The surface that this nanobody covers on the flagellar assembly factor FliW is made of an exposed strand, a hydrophobic patch beside it and an acidic rim of short helices and loops.

The target sequence is: MRMDTKYFGEVDIVSTSIIHFPTGVLGFQQETEFVLLDFPNPSIFQILQSTKSKETAFIVINPYHMYPDYTFKLDESTVQALQLIDESDIMVLSIVTLKEPFKDSTMNLQAPIIINASKLSGKQFVINTNEYMTRAPITISDPLMAKGE

The starting nanobody is: QVQLQESGGGLVQAGGSLRLSCAASGRTFSIQYMGWYRQAPGKEREFVATISRRGSTEYADSVKGRFTISRDNAKNTVYLQMNSLKPEDTAVYYCAASKSILIRGVGRPSDAMDYWGQGTQVTVSS

Co-folded model of the target and the binder:
Amino acid sequence: MRMDTKYFGEVDIVSTSIIHFPTGVLGFQQETEFVLLDFPNPSIFQILQSTKSKETAFIVINPYHMYPDYTFKLDESTVQALQLIDESDIMVLSIVTLKEPFKDSTMNLQAPIIINASKLSGKQFVINTNEYMTRAPITISDPLMAKGE
Amino acid sequence: QVQLQESGGGLVQAGGSLRLSCAASGRTFSIQYMGWYRQAPGKEREFVATISRRGSTEYADSVKGRFTISRDNAKNTVYLQMNSLKPEDTAVYYCAASKSILIRGVGRPSDAMDYWGQGTQVTVSS
């Protein structure tokens, strides 16, 4: 199907790629359907784009590129809501806040996006400790990946 | 909503064996991990072993090769076979269970567990 997107104009998506967020994301609880979009050039960033609202999109990154020791407990309600039966199906993403200059950009480690890739379901999960920052630094050692501007 | 009952503790000579059992009752169908922890007098509770719903196991270094954890999902029961027991294995052994998932964690720290048994004493005499 064709859809308008915030950053890439009109794109073709496969309806079987839609990820369902029954409770939306923080600040956008009404948005329950998203797709992950790749950048045209290879990047460590992706876009989590609403299928219903062109203007609702989040830049996301795999936090383990920057924070390999990132660990937290998914509570029972989240495990059940996402139908998690295999840890290997869990995808973890952090929402990025872009800044000028790009080096000042941050990622939200306190409220990761959790996706069950095999069930195509997702949730923004708030970690119940103050161990992690909502505006954590993005430290990128590869200049080509940082050019995703 | 989950109750855990340990059994099989007791007094054993060094080099001997014991088998601990822990039966789970209540809403057990969503238990992700079961495990064993122990606490010696004057010490903090420590991890011994865990087993996942799929049968993946993890052991403390101090018990590897001597202890074996197993799980019978039909009986909602976890077992700890303890061989080659040493006096330093003397402790209260607690059964524990969790319905949560620890992302990118190593071991199962005790605060990751949701349900606990009352404990069973194991005493290894020299």

Residues are numbered sequentially along each chain, without an antibody numbering scheme. The binder's CDR3 loop pairs with the target strand at F72 and L74 and covers the patch, which includes target V79, L84 and I90. CDR1 and CDR2 meet the rim at target E87 and D86. All structures and outcomes here are computed predictions, and experiments might show something different.

The first round pairs S100T with D111N in CDR3. Binder S100 rests against target K73, which binder D111 only grazes. Does this variant lose predicted affinity for FliW? Yes, affinity is lost in the model, and the starting design remains the running best. No reliable pose emerges, and the effects of the added branch and the removed charge cannot be separated.

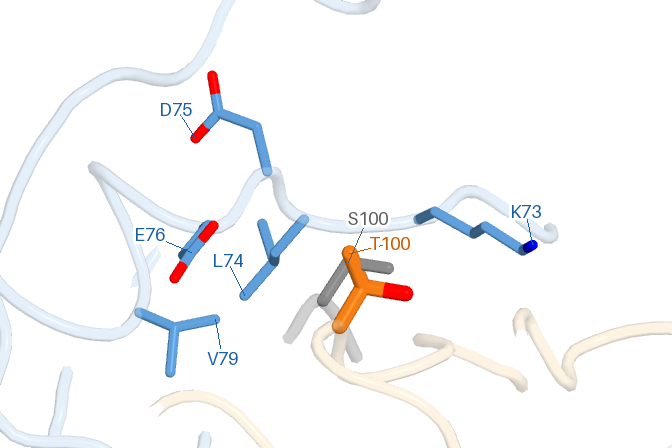
S100T is shown with the old side chain in gray, the new one in orange and target K73, L74, D75, E76 and V79 in blue. The close-ups each come from a single predicted structure, whose polar contacts are dashed; the text follows the consensus of the predictions, so the two can differ.

Binder I101, in CDR3, makes a backbone hydrogen bond with target L74 and lies against V79, L84 and I90. Following I101W, how does the binder compare with the running best? It is predicted to bind worse and is set aside. Its placement on FliW is uncertain, but the indole ring may be too bulky for the space that isoleucine fills.

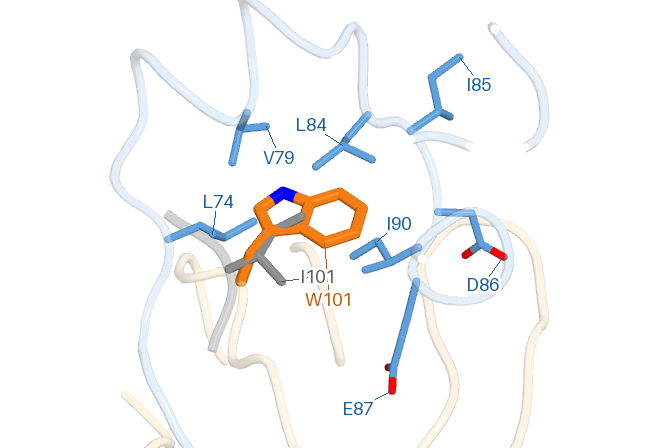
I101W is shown among target L74, V79, L84, E87 and I90.

S100W puts a large aromatic group in place of the binder serine that touches target K73. Is predicted binding worse or better with it? Worse, so serine stays. The complex cannot be modelled with confidence, and crowding beside the target strand is only a possible reason.

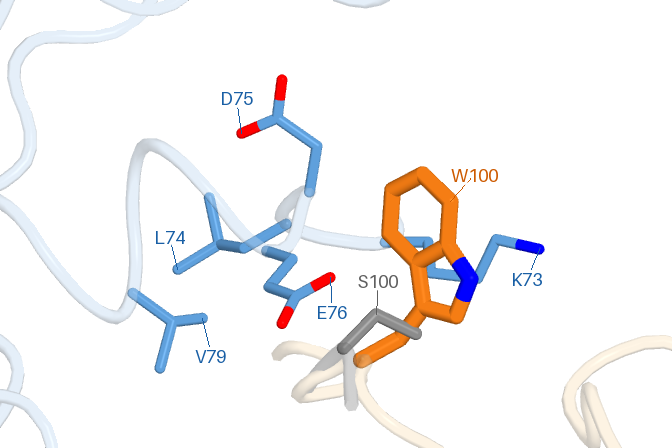
S100W is shown beside target K73, L74, D75, E76 and V79.

I101N swaps the binder isoleucine lying on target V79, L84 and I90 for a polar side chain of similar size. Does the I101N variant lose affinity? Yes, predicted affinity falls sharply, and the running best is unchanged. There is no dependable pose to inspect. An amide probably pays to shed its water and finds few hydrogen-bond partners among these hydrocarbon side chains.

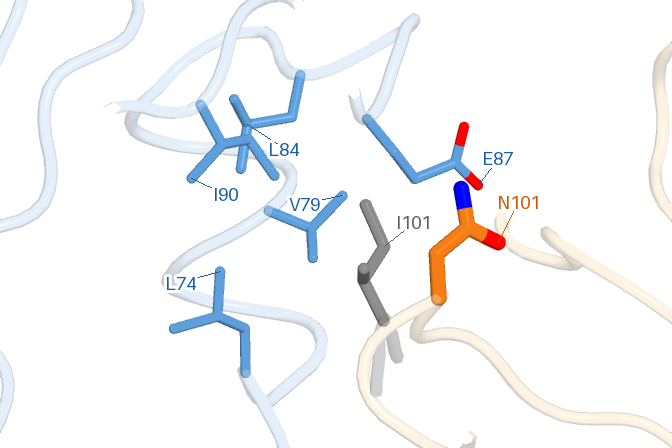
I101N is laid onto the earlier design's pose, with target L74, V79, L84, E87 and I90.

Farther along CDR3, G105 makes only glancing contact with target T71. After G105V, how does binding compare with that of the running best? It is predicted to be far worse, and glycine is kept. The variant has no trustworthy pose, and so faint a contact does not explain the loss. A side chain that branches next to the backbone may disturb the loop in this design.

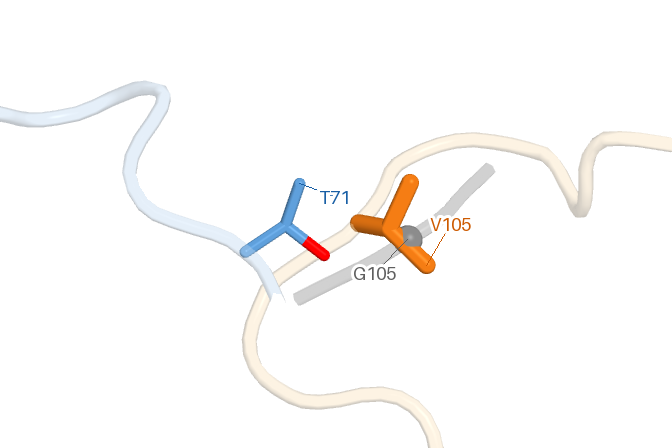
G105V is shown next to target T71.

In CDR1, binder Y33 forms a hydrogen bond with target E87. Is binding worse or better with Y33R? Better, by prediction, and this variant becomes the running best. R33 forms a salt bridge with the same glutamate, and a positive charge plausibly suits the acidic rim better than a neutral hydroxyl does. In CDR2, S52 and R54 gain hydrogen bonds to target D86. Some CDR3 contacts are lost: binder K99 with target E76, binder I103 with target T71, and binder R104 with target Y64.

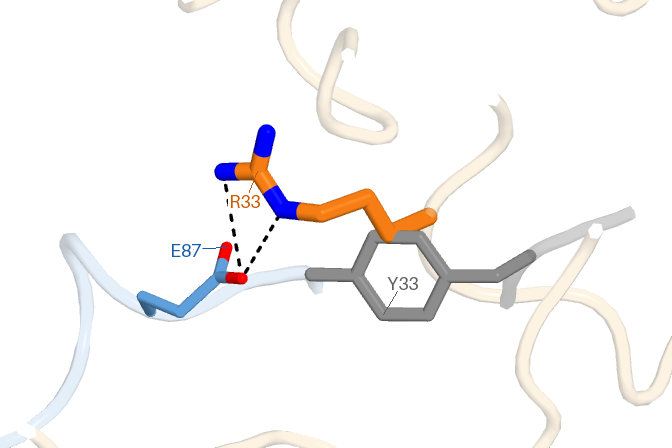
Y33R is shown with target E87.

Binder I103, in CDR3, pairs its backbone with target F72 and sets its side chain against F72, L74 and I90. Does the I103E variant lose affinity? Yes, the computed loss is large, and the substitution is dropped. No convincing complex is obtained. The likely cost is a negative charge on a hydrophobic surface that already has acidic neighbors.

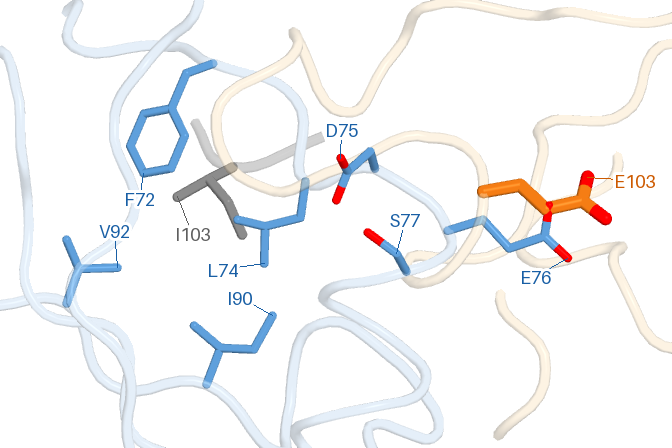
I103E is laid onto the earlier design's pose, with target residues including F72, L74, I90 and V92.

The next round combines R27L in CDR1 with I101V in CDR3. In the running best, R27 forms a salt bridge with target E76, while I101 touches target V79, L84, D86, E87 and I90 and bonds to the L74 backbone. How does the binder compare after both substitutions? It is expected to bind far worse, and neither is kept. Its pose is unresolved. Removing the salt bridge, underfilling the patch or both could be responsible.

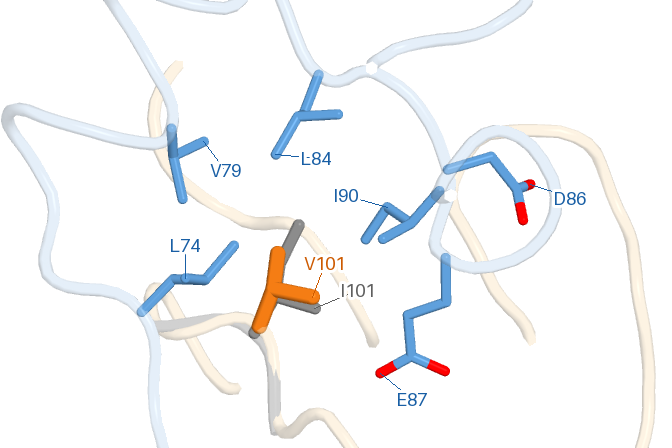
I101V is shown among target L74, V79, L84, D86, E87 and I90.

Binder G105 now lies just within reach of target Y64, P68 and Y70. Is modelled binding worse or better with G105I? Worse, so the Y33R design stands. I105 only brushes target E87. Binder I103 and R104 regain their contacts with target T71 and Y64, respectively, while binder L102 comes away from T71. These shifts suggest that the loop settles differently, but they do not account for the loss.

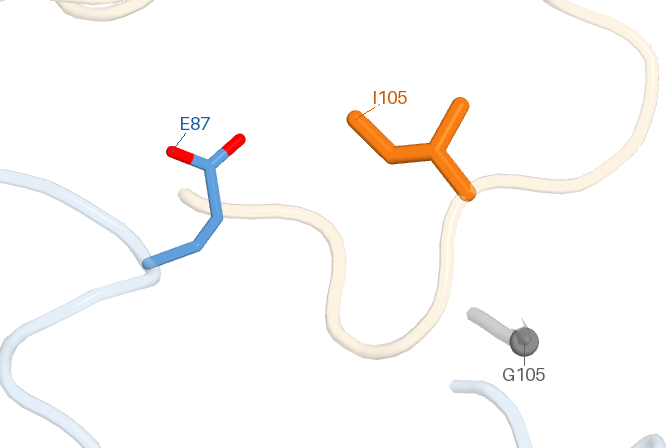
G105I is shown near target E87, with the old binder laid onto the new pose.

S100Y and L102W enlarge two CDR3 residues that lean on target K73 and T71, respectively. Does this variant lose affinity? No, predicted affinity is roughly preserved, though the pair is not carried forward. Y100 still meets target K73, and W102 lies against target F72 and K73. Binder I103 and R104 gain backbone hydrogen bonds to target T71, and R104 reaches target Y64, but binder I101 loses touch with target I90. The gains and the loss may offset each other.

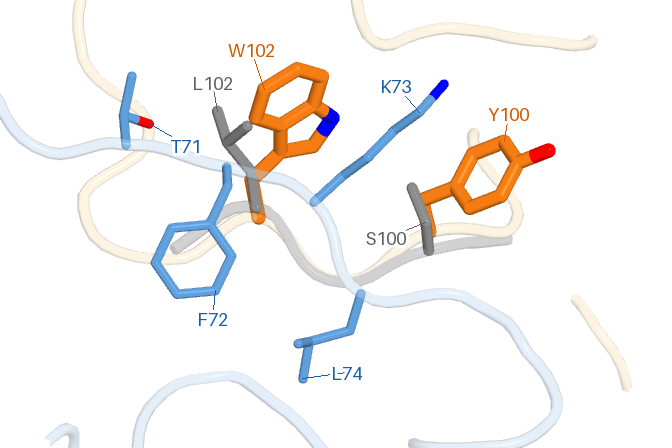
S100Y and L102W are shown along target T71, F72, K73 and L74.

Binder R108, in CDR3, forms a salt bridge with target D69. Following R108Y, how does the binder compare with the running best? It is predicted to bind far better, and R108Y joins Y33R in the new running best. Y108 itself merely skims target E87, which hardly explains the gain. Elsewhere, binder K99, I103 and R104 recover their contacts with target E76, T71 and Y64, respectively. Binder R54 loses its backbone hydrogen bond to target D86, and binder L102 leaves target T71. One reading is that the old salt bridge holds CDR3 in a less favorable position.

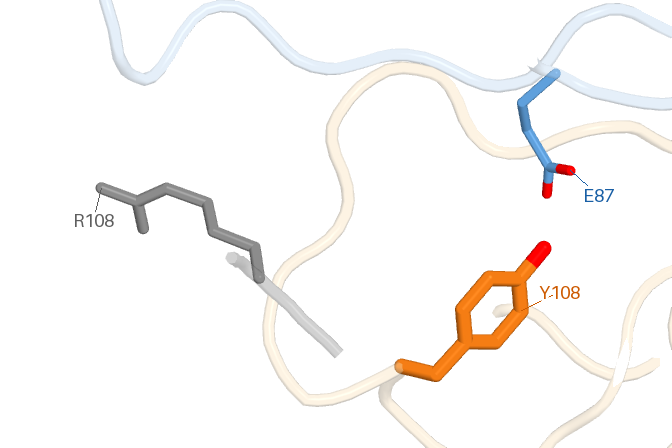
R108Y is shown near target E87, with the old binder laid onto the new pose.

S100H comes together with I103V. Binder S100 now sits loosely by target K73, L74 and D75, while binder I103 hydrogen-bonds to target T71 and F72 and touches F72, L74 and I90. Is binding worse or better with the pair? Neither: it is about unchanged in the model, and the running best stays. H100 presses on target K73, and V103 keeps the backbone bonds but no longer reaches target I90. Binder D114 also loses its salt bridge to target K73, so the new packing may just balance the losses.

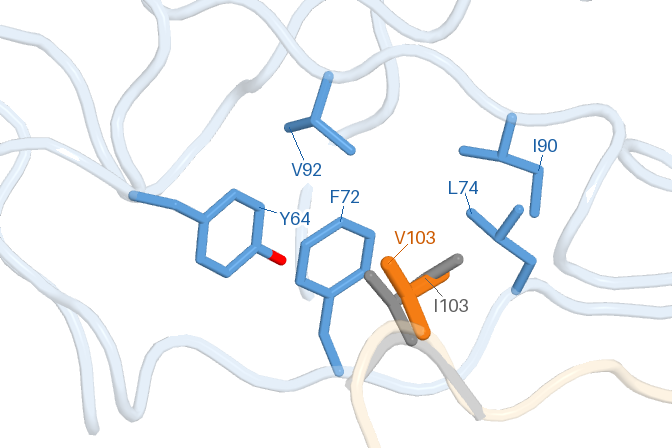
I103V is shown with target Y64, F72, L74, I90 and V92.

G105I is next made in the design carrying R108Y, where the glycine lightly touches target T71. Does the variant lose affinity here? No, computed affinity is about the same, and the substitution is not adopted. I105 scarcely meets T71 either. Binder R54 and R104 gain backbone hydrogen bonds to target D86 and T71, and binder L102 meets target K73, while binder K99 and D114 lose their contacts with target E76 and K73. The effect of G105I thus seems to depend on the rest of the loop.

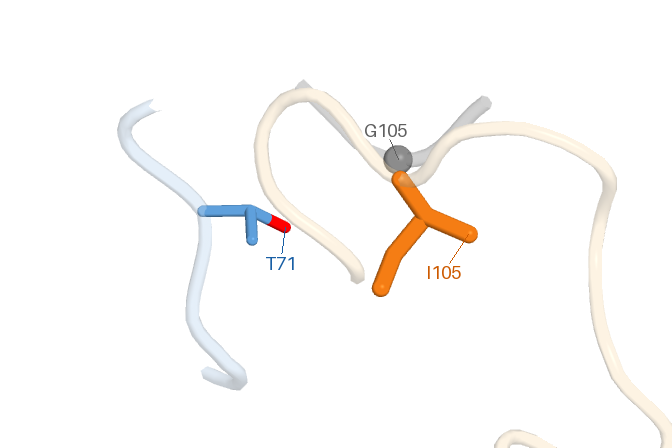
G105I is shown next to target T71.

I103Y and R104F place aromatic rings side by side in CDR3. The isoleucine covers target F72, L74 and I90, and the arginine rests on target Y64. How does this variant compare with the running best? Its predicted binding is far worse, and both substitutions are discarded. No credible pose is available. Tyrosine may overfill the patch, or losing arginine may reduce attraction to the acidic surface, but the round cannot tell these apart.

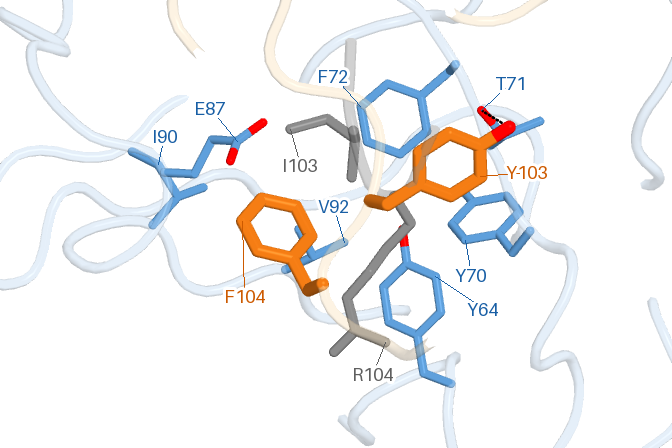
I103Y and R104F are shown with target Y64, Y70, T71, F72, E87, I90 and V92.

Another CDR3 pair is I103V with G105F. Binder I103 lies on target F72, L74 and I90, and binder G105 is at the very edge of target T71. Is predicted binding worse or better with these substitutions? Better, and both are carried forward. F105 spreads across target T71, F72 and K73. V103 keeps its backbone pairing with target F72 and its packing on F72 and L74, but gives up I90 and the hydrogen bond to T71. Binder L102 and D111 gain contacts with target K73, while binder K99 and D114 lose theirs with target E76 and K73. The ring may cover strand surface that valine and isoleucine at position 105 cannot, although G105F is never tested alone.

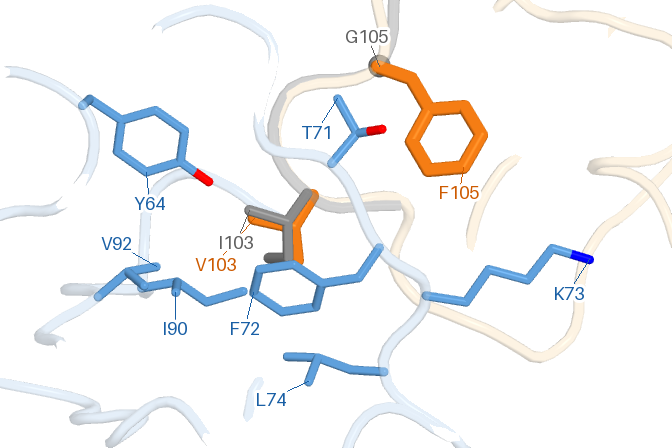
I103V and G105F are shown with target Y64, T71, F72, K73, L74, I90 and V92.

The best design of the series carries Y33R, I103V, G105F and R108Y. It is predicted to bind far better than the starting nanobody, and its interface is modelled with confidence.

Its sequence is: QVQLQESGGGLVQAGGSLRLSCAASGRTFSIQRMGWYRQAPGKEREFVATISRRGSTEYADSVKGRFTISRDNAKNTVYLQMNSLKPEDTAVYYCAASKSILVRFVGYPSDAMDYWGQGTQVTVSS

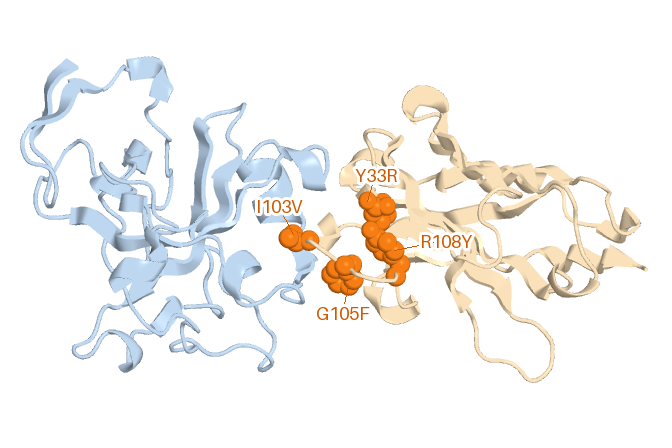
The whole final complex is shown with the target in pale blue, the binder in pale orange and the side chains that differ from the start as orange spheres.

The predictions favor a binder whose CDR3 pairs with the FliW strand, with the backbone of positions 101 and 103 bonded to target L74 and F72. Both positions suit aliphatic side chains: isoleucine at 101, and isoleucine or valine at 103. Phenylalanine at binder 105, together with valine at 103, adds cover over the strand. Tyrosine is strongly preferred to arginine at binder 108, despite the lost salt bridge. Around this core, the favored design meets the acidic rim with arginines: R27 at target E76, R33 at target E87, and R54 at target D86 and D89. Of these, only R33 is tested by a single substitution.

The predictions argue against tryptophan or asparagine at binder 101 and glutamate at 103. Valine at 101 and tyrosine at 103 also fare badly, though only paired substitutions test them. Valine or isoleucine at binder 105 is neutral at best, and no variant that enlarges binder S100 improves predicted binding.